# Nanobody substitutions against a Helicobacter RloB domain protein

The surface covered by the nanobody lay where a loop and its flanking helices met the two ends of the target chain, and it mixed hydrophobic side chains with charged ones. The target was an RloB domain-containing protein from an unclassified Helicobacter, and the sequence used may represent only one domain of it.

Target sequence: MSSNPKNIRKIFILCEGKTEEIYLKGLFDGFLPSSRYALNSTKKNSYKNFQYLIQRSEKLYDIFIVIMDLDRAKADETEYKHLEKLISVIKKRKNKSHIFLTHSNFEDWLRHHFKPPIKKEKLAEKLGCKDTGELKSKEDIFQIIQNTGGSIENAEKYFKDLALFCDKDLNIHKNNKNSLQSNLFYFRKHIEAIF

Starting nanobody (VHH, 124 residues): DVQLVESGGGLVQPGGSLRLSCAYSGSIYNIRAVDWYRQAPGKERELVAGITTDVKTEADSTNYADSVKGRFTISRDSAKNTVYLQMNSLKPEDTAVYYCNAMKRLLTSSKYYWGQGTQVTVSS

Here is the predicted structure of the unmutated complex.
């Protein structure tokens, strides 16, 4: 475990949609060279598909970060079982690989960058877009948020205050899907701790 | 969680040379800039030379205060986690405490670390 460049970790980040991908690309711009991470979104946003994508990429990347919606697991016992399996796969890597669950949807995360939070129907306009479709092509979502008075710290505080536990690991209890909580507010600190 | 240790200071005659070292240790992966500053008695701390690593190209670039161009050279040895300041043709006005400053890049901010300084005295 030397500081040799060949031992520098490569990160694979999976998320559910294009808006997440663009936001995260902006967050990572200036932090890591593009050779050090991959950032992918998928329209097949099942927990099983994410497990498959991780397995397909195991030889290319050291650290896997998954960002996805928790609501599917709360609504469906089969999806909850798949989520438990995905968490197990991630934990077996015994490194900084991790899964982050979003509360509600990613747009809710974005709205809370502002104080007061931007109304759902006004989000696209605030970010300089005519609608949510244009958001998917907006290259600088994170930069726009910062330049218009938003901050990631606002969203982190809001969602941390909603959490019942201060738990960087997911709180998984057998047969208790209602114990799931969003942990996206830990994302930034978790990524920074890798380096 | 980043520590900087300067060394190589001392007393030297005008026209002489010194080589300062700044060794950094700890959680150093994302150090993107290392600068030398100096502070003479009764004066403000001023930038002397800096070396910056571009995140996207990974190329180093250097910059110098006008007062030291052509006389001082900053360089980096990645294997030793050390930045050097080679100071040639020293003048009495170069007398100061020299400080190393490192910038660590985070996702949304930067952290800065300072060494405790090393004294350089140029006198006949």
């Amino acid at each position: 475990m030397s500081s040799n460049p060949k031992n520098i970790r490569k990160i694979f980040i999976l998320c559910e949609g294009k808006t997440e991908e663009i936001y995260l690309k902006g967050l990572f711009d200036g932090f890591l060279p593009s050779s050090r991470y991959a950032l992918n979104s998928t329209k097949k946003n099942s927990y099983k598909n994410f497990q498959y994508l991780i397995q397909r990429s195991e030889k290319l990347y050291d650290i896997f970060i998954v960002i996805m919606d928790l609501d599917r697991a709360k609504a469906d016992e089969t999806e909850y079982k798949h989520l438990e399996k995905l968490i197990s796969v991630i934990k077996k890597r015994k490194n900084k690989s991790h899964i982050f669950l979003t509360h509600s949807n990613f747009e809710d995360w974005l709205r809370h960058h502002f104080k007061p939070p931007i109304k759902k129907e006004k989000l696209a306009e605030k970010l300089g877009c005519k609608d949510t479709g244009e958001l998917k092509s907006k290259e600088d979502i994170f930069q726009i948020i910062q330049n218009t008075g938003g901050s990631i710290e606002n969203a982190e505080k809001y969602f941390k205050d909603l959490a019942l536990f201060c738990d960087k690991d997911l709180n998984i209890h057998k047969n208790n899907k209602n114990s799931l909580q969003s942990n996206l507010f830990y994302f930034r600190k978790h990524i920074e701790a890798i380096f | 969680d980043v520590q900087l240790v300067e060394s190589g200071g001392g007393l030297v005659q005008p026209g002489g040379s010194l080589r300062l070292s700044c060794a950094y240790s700890g959680s150093i992966y994302n150090i993107r800039a290392v600068d030398w500053y100096r502070q003479a008695p009764g004066k403000e701390r001023e930038l002397v030379a800096g070396i910056t690593t571009d995140v996207k190209t990974e190329a180093d670039s250097t910059n110098y205060a006008d007062s030291v161009k052509g006389r001082f050279t900053i360089s980096r040895d990645s294997a030793k986690n050390t930045v050097y300041l080679q100071m040639n043709s020293l003048k009495p006005e170069d007398t100061a405490v020299y400080y190393c400053n490192a910038m660590k890049r985070l996702l949304t901010s930067s952290k800065y670390y300072w060494g405790q300084g090393t004294q350089v005295t140029v006198s006949s």

All structures and binding changes described here were computational predictions, and none was confirmed by measurement. Residues were numbered sequentially along each chain, without an antibody numbering scheme. A script chose the substitutions, and each variant was compared with the parent sequence, meaning the best design up to that point.

## S27D+R105K

The S27D+R105K variant was predicted to leave the binder less able to bind the target. In the parent, Ser27 of the binder's CDR1 only grazed target Phe195, while Arg105 of CDR3 hydrogen-bonded to the backbone of target Gly30. The variant could not be placed reliably, so its contacts were unknown. Aspartate added a negative charge, and lysine lacked arginine's reach and broad hydrogen-bonding group. Either could have been responsible, and neither was kept.

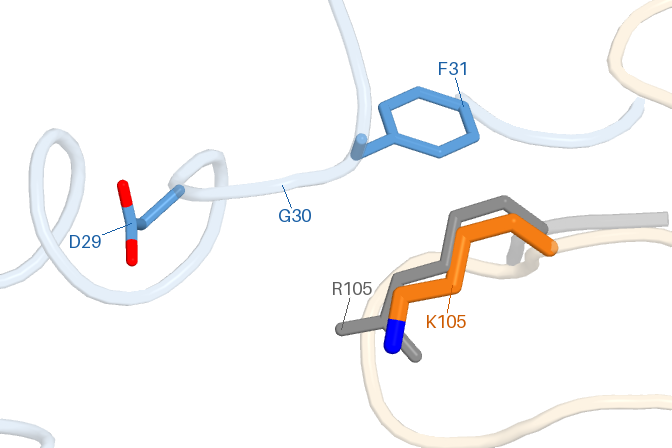
The R105K substitution is shown near target Asp29, Gly30 and Phe31, with the old side chain in gray, the new one in orange and target residues in blue. Each close-up shows one of several predicted models, with close polar atoms joined by dashes; the text follows the consensus of the predictions, so the two can differ.

## N30W+L106F

For N30W+L106F, predicted affinity fell relative to the parent sequence. Binder Asn30 in CDR1 had formed a hydrogen bond with the backbone of target Phe31, and Leu106 in CDR3 had rested against target Glu192. No dependable bound arrangement emerged for the variant. Both new side chains were larger and aromatic, so crowding was plausible, although their effects could not be separated. The pair was dropped.

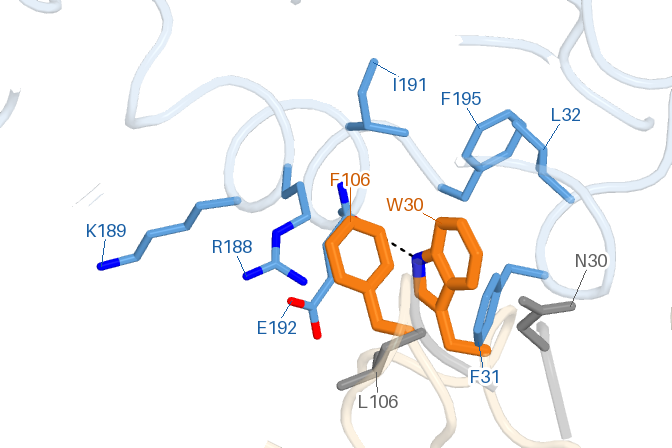
The N30W and L106F substitutions are shown with target residues including Phe31, Leu32, Glu192 and Phe195.

## Y29W

Introducing Y29W was predicted to lower binding. Binder Tyr29 in CDR1 had lain against target Ile8, Arg36 and Phe195 and hydrogen-bonded to Arg36. The tryptophan variant gave no trustworthy model of the complex. Its double ring may have been too bulky for the site, and it lacked the tyrosine hydroxyl. The parent was unchanged.

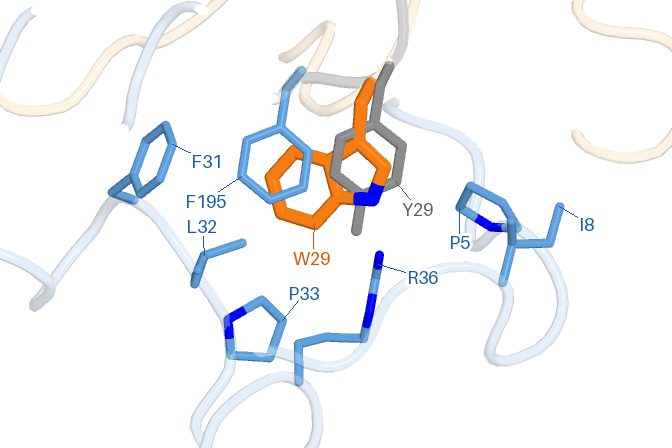
The Y29W substitution is shown with target residues including Ile8, Pro33, Arg36 and Phe195.

## T108S

The T108S variant was expected to leave the binder about as able to bind as before. Binder Thr108 in CDR3 had both leaned on and hydrogen-bonded to target Arg188. With the methyl group gone, the binder shifted, and Ser108 instead touched target Phe142 and hydrogen-bonded to Gln146.

The backbone of binder Leu107 gained a hydrogen bond to Arg188. Binder Tyr29 exchanged its bond to Arg36 for one to the backbone of target Phe31, and binder Val55 lost contact with target Leu32 and Pro33. These gains and losses appeared to cancel, and the parent kept its threonine.

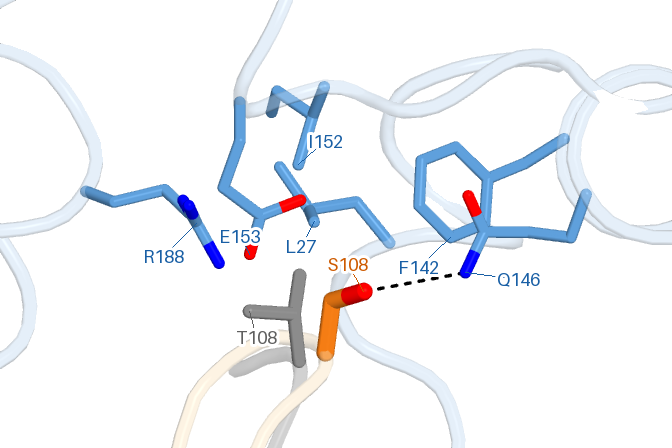
The T108S substitution is shown with target residues including Phe142, Gln146 and Arg188.

## L106N

For L106N, computed affinity dropped below that of the parent sequence. Binder Leu106 had packed against target Glu192, and the placement of the asparagine variant was too uncertain to interpret. Although glutamate is charged at its tip, its methylene groups offer a nonpolar surface, which leucine probably covered better than a polar amide could. Leucine stayed.

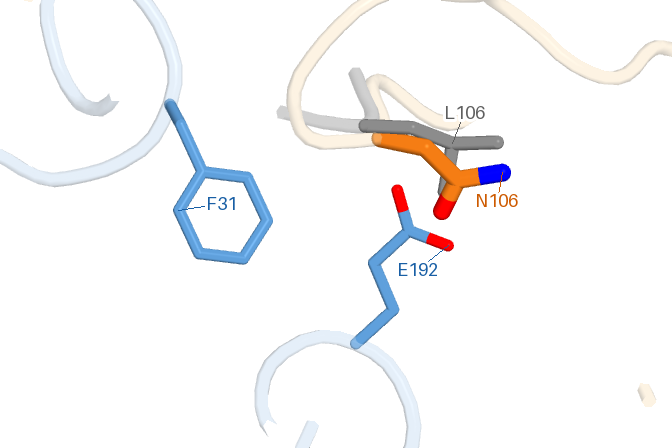
The L106N substitution is shown beside target Phe31 and Glu192.

## Y29I+V55L

Introducing Y29I+V55L was predicted to raise binding. Binder Ile29 kept tyrosine's contacts with target Arg36 and Phe195 but gave up Ile8 and the hydrogen bond to Arg36. In CDR2, Leu55 stayed against target Leu32 and Pro33 but lost valine's contact with Gly30. Binder Arg105 now packed against that glycine, while binder Asn30 lost its bond to the Phe31 backbone and binder Glu58 left Pro33.

The contacts alone did not explain the gain. Aliphatic side chains of this size may have fitted the largely nonpolar surface better, but neither substitution could be credited individually. Both entered the parent sequence.

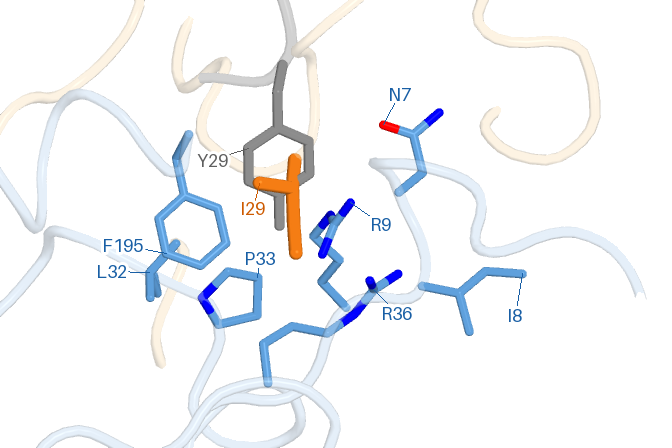
The Y29I substitution is shown with target residues including Ile8, Pro33, Arg36 and Phe195.

## N30G

The N30G variant was predicted to leave the binder far less able to bind. In the updated parent, binder Asn30 only brushed target Phe31, Leu32 and Phe195, yet the glycine variant could not be docked with confidence. Such light contacts hardly accounted for so large a loss. Glycine allows much more backbone freedom, so it may have loosened the shape of CDR1. Asparagine was retained.

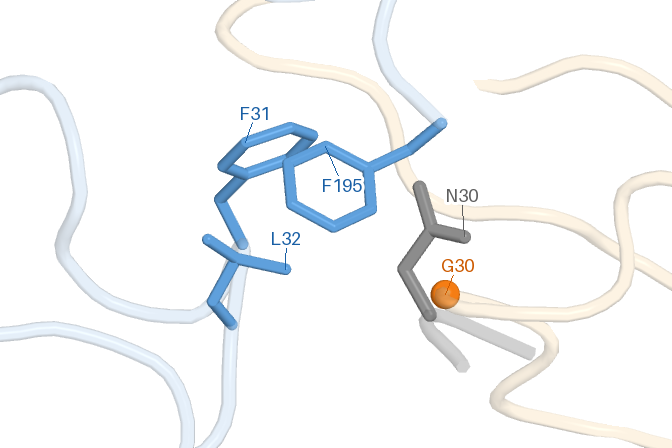
The N30G substitution is shown near target Phe31, Leu32 and Phe195.

## L107N

For L107N, predicted affinity fell steeply relative to the parent sequence. Binder Leu107 in CDR3 had sat among target Leu27, Phe28, Phe31, Arg188, Ile191 and Glu192, with its backbone hydrogen-bonded to Glu192. The variant yielded no reliable complex. Asparagine is not much smaller than leucine, but burying its amide in this mostly hydrophobic pocket would cost hydrogen bonds to water with little in return. Leu107 therefore appeared to be an anchor, and it was kept.

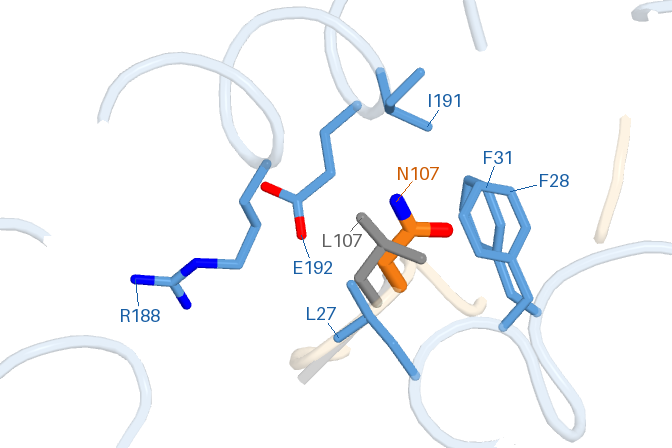
The L107N variant is laid onto the earlier design's pose, with target Leu27, Phe28, Phe31, Arg188, Ile191 and Glu192 drawn.

## M103E

Introducing M103E was predicted to strengthen binding. Neither methionine nor glutamate at this CDR3 position made persistent contact with the target, and the only change noted was that binder Arg105 stopped packing against target Gly30. The contacts thus offered no explanation. An indirect effect on loop shape or on the charge balance near binder Lys104 and Arg105 was possible. M103E was carried forward.

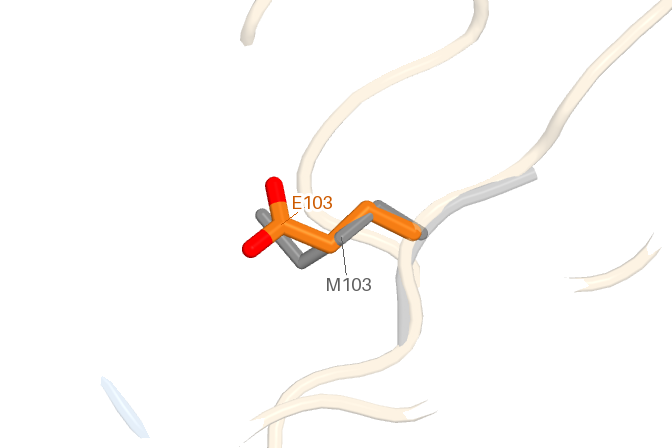
The M103E substitution is shown with no target residue close enough to be drawn.

## I28V+K56R

The I28V+K56R variant was expected to leave the binder better able to bind. Binder Ile28 in CDR1 had made no lasting contact, whereas Val28 hydrogen-bonded through its backbone to target Asn7. In CDR2, Arg56 preserved lysine's salt bridge with target Asp29, though a backbone hydrogen bond to target Ser34 disappeared.

The rest of CDR1 also engaged differently. The backbones of binder Gly26 and Ile29 bonded to Asn7, and Ser27 lay against target Lys6 while hydrogen-bonding to the Phe195 backbone. Ile29 left Phe195 and sat against Pro33 and Arg36. This closer fit to the target's N-terminal segment was a plausible source of the gain, but it could not be assigned to either substitution alone. Both joined the parent sequence.

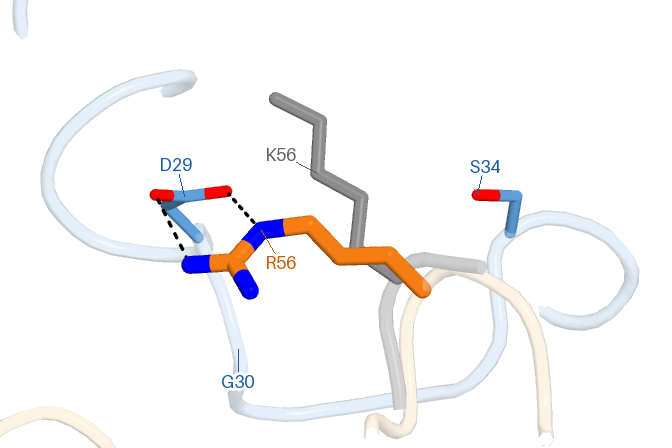
The K56R substitution is shown near target Asp29, Gly30 and Ser34.

## I29Y+L55V

For I29Y+L55V, which restored the starting residues at both positions, computed affinity fell far below that of the parent sequence. Binder Tyr29 touched target Phe195 in place of isoleucine's contacts with Asn7, Pro33 and Arg36. Val55 packed against target Gly30, Leu32 and Pro33, a stretch that Leu55 had by then only skimmed.

Binder Gly26 lost its bond to Asn7, and Ser27 lost both Lys6 and the Phe195 backbone. Closer packing in CDR2 apparently did not make up for the disruption of CDR1. The result agreed with the earlier preference for isoleucine and leucine as a pair, and they stayed.

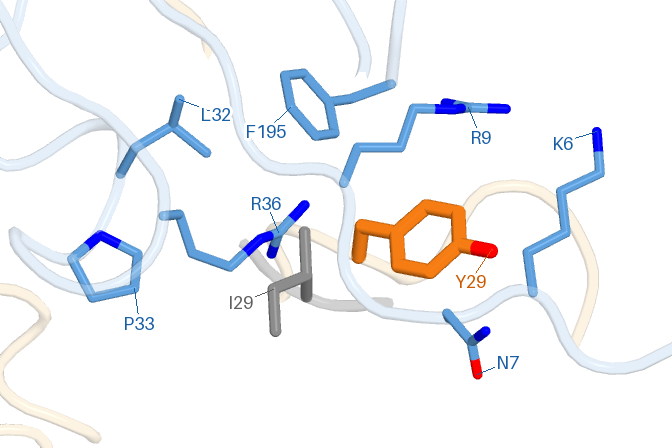
The I29Y substitution is shown with target residues including Lys6, Asn7, Pro33, Arg36 and Phe195.

## S27L+L55Y

Introducing S27L+L55Y was predicted to lower binding sharply. Binder Leu27 lay against target Phe195 but lacked serine's contact with Lys6 and had no hydroxyl to bond to the Phe195 backbone. Tyr55 turned leucine's glancing contacts with target Gly30 and Leu32 into firmer ones, and binder Ile29 regained Phe195.

However, the backbones of binder Gly26, Val28 and Ile29 all lost their hydrogen bonds to target Asn7. Either larger side chain might have displaced CDR1, and the added packing did not seem to compensate. Neither was adopted.

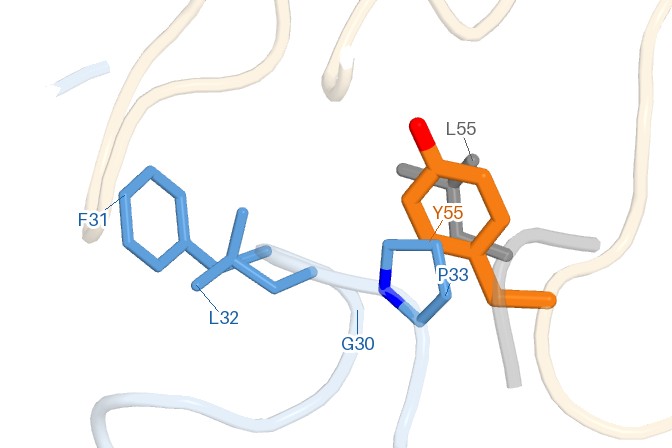
The L55Y substitution is shown near target Gly30, Phe31, Leu32 and Pro33.

## I29T

The I29T variant was predicted to leave the binder much less able to bind. Binder Ile29 had rested on target Pro33 and Arg36 and bonded through its backbone to Asn7. Threonine made only faint contact with Asn7, Leu32, Arg36 and Phe195. Binder Gly26 and Val28 also lost Asn7, and Ser27 lost Lys6.

Threonine shares isoleucine's branching but is smaller and polar, so branching alone seemed insufficient to seat the loop. Isoleucine remained.

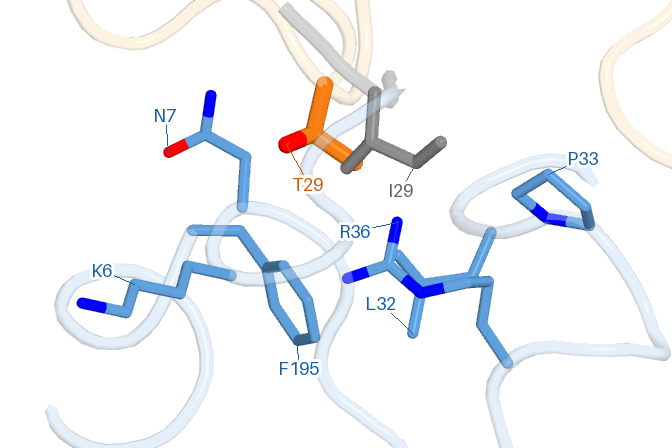
The I29T substitution is shown with target Lys6, Asn7, Leu32, Pro33, Arg36 and Phe195.

## L106A

For L106A, predicted affinity fell markedly relative to the parent sequence. Binder Ala106 still touched target Glu192, and new contacts formed between binder Ile29 and target Phe195 and between binder Arg105 and target Phe31. The losses lay in CDR1, where Gly26 and Val28 released Asn7 and Ser27 released Lys6.

Leucine's bulk may have helped set the angle of the whole binder. Together with the asparagine result, this suggested that position 106 needed both size and nonpolar character. The parent was unchanged.

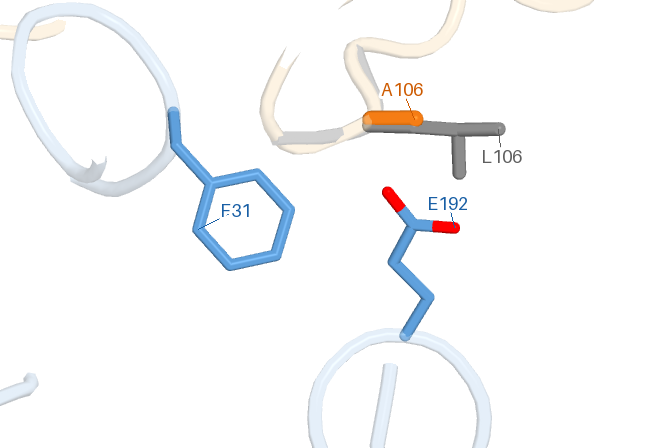
The L106A substitution is shown beside target Phe31 and Glu192.

## I29Q

Introducing I29Q was expected to weaken binding greatly. Binder Gln29 lay against target Ile8, Arg9 and Phe195, replacing isoleucine's contacts with Asn7, Pro33 and Arg36. Binder Ser27 lost Lys6, and Val28 lost its bond to Asn7.

The longer, polar side chain seemed to settle in a different spot and unseat its neighbors. Along with the aromatic and threonine variants, this pointed to a preference for a compact hydrophobic residue. Glutamine was not kept.

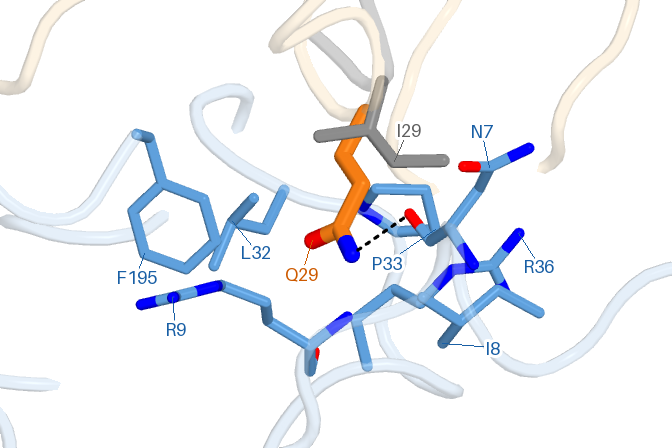
The I29Q substitution is shown with target residues including Asn7, Ile8, Arg9, Pro33, Arg36 and Phe195.

## The final design

The best design overall carried I28V+Y29I+V55L+K56R+M103E. It was predicted to bind far better than the starting nanobody, although its modelled interface was only moderately certain.

Final sequence: DVQLVESGGGLVQPGGSLRLSCAYSGSVINIRAVDWYRQAPGKERELVAGITTDLRTEADSTNYADSVKGRFTISRDSAKNTVYLQMNSLKPEDTAVYYCNAEKRLLTSSKYYWGQGTQVTVSS

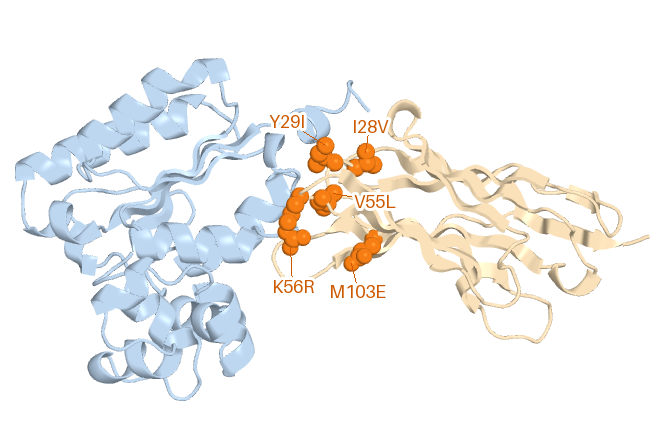
The whole final complex is shown with the target in pale blue, the binder in pale orange and the side chains that differ from the start as orange spheres.

## What the predictions favored for this target

The predictions favored a hydrophobic anchor in CDR3, with binder Leu107 in the pocket lined by target Leu27, Phe28, Phe31 and Ile191. Beside it, position 106 did best as leucine against target Glu192. Position 108 accepted either small hydroxyl side chain, with threonine bonding to target Arg188, and binder Lys104 added a hydrogen bond to the backbone of target Phe195.

In CDR1, the models favored a loop whose backbone at Gly26, Val28 and Ile29 could hydrogen-bond to target Asn7, with Gly26 also reaching Asn4. Isoleucine at 29 supplied a compact nonpolar side chain against target Pro33 and Arg36, while the small, polar Ser27 linked Lys6 and Phe195. In CDR2, a positive side chain at 56 paired with target Asp29. The support for Ser27, Val28, Leu55 and Arg56 came only from paired substitutions, and Glu103 was favored without any steady contact to explain it.

The predictions argued against asparagine at 106 or 107, alanine at 106, glycine at 30, and aromatic or polar replacements for Ile29. They also argued against gaining local packing at the expense of CDR1's hydrogen bonds to target Asn7, a trade that repeatedly accompanied much weaker predicted binding.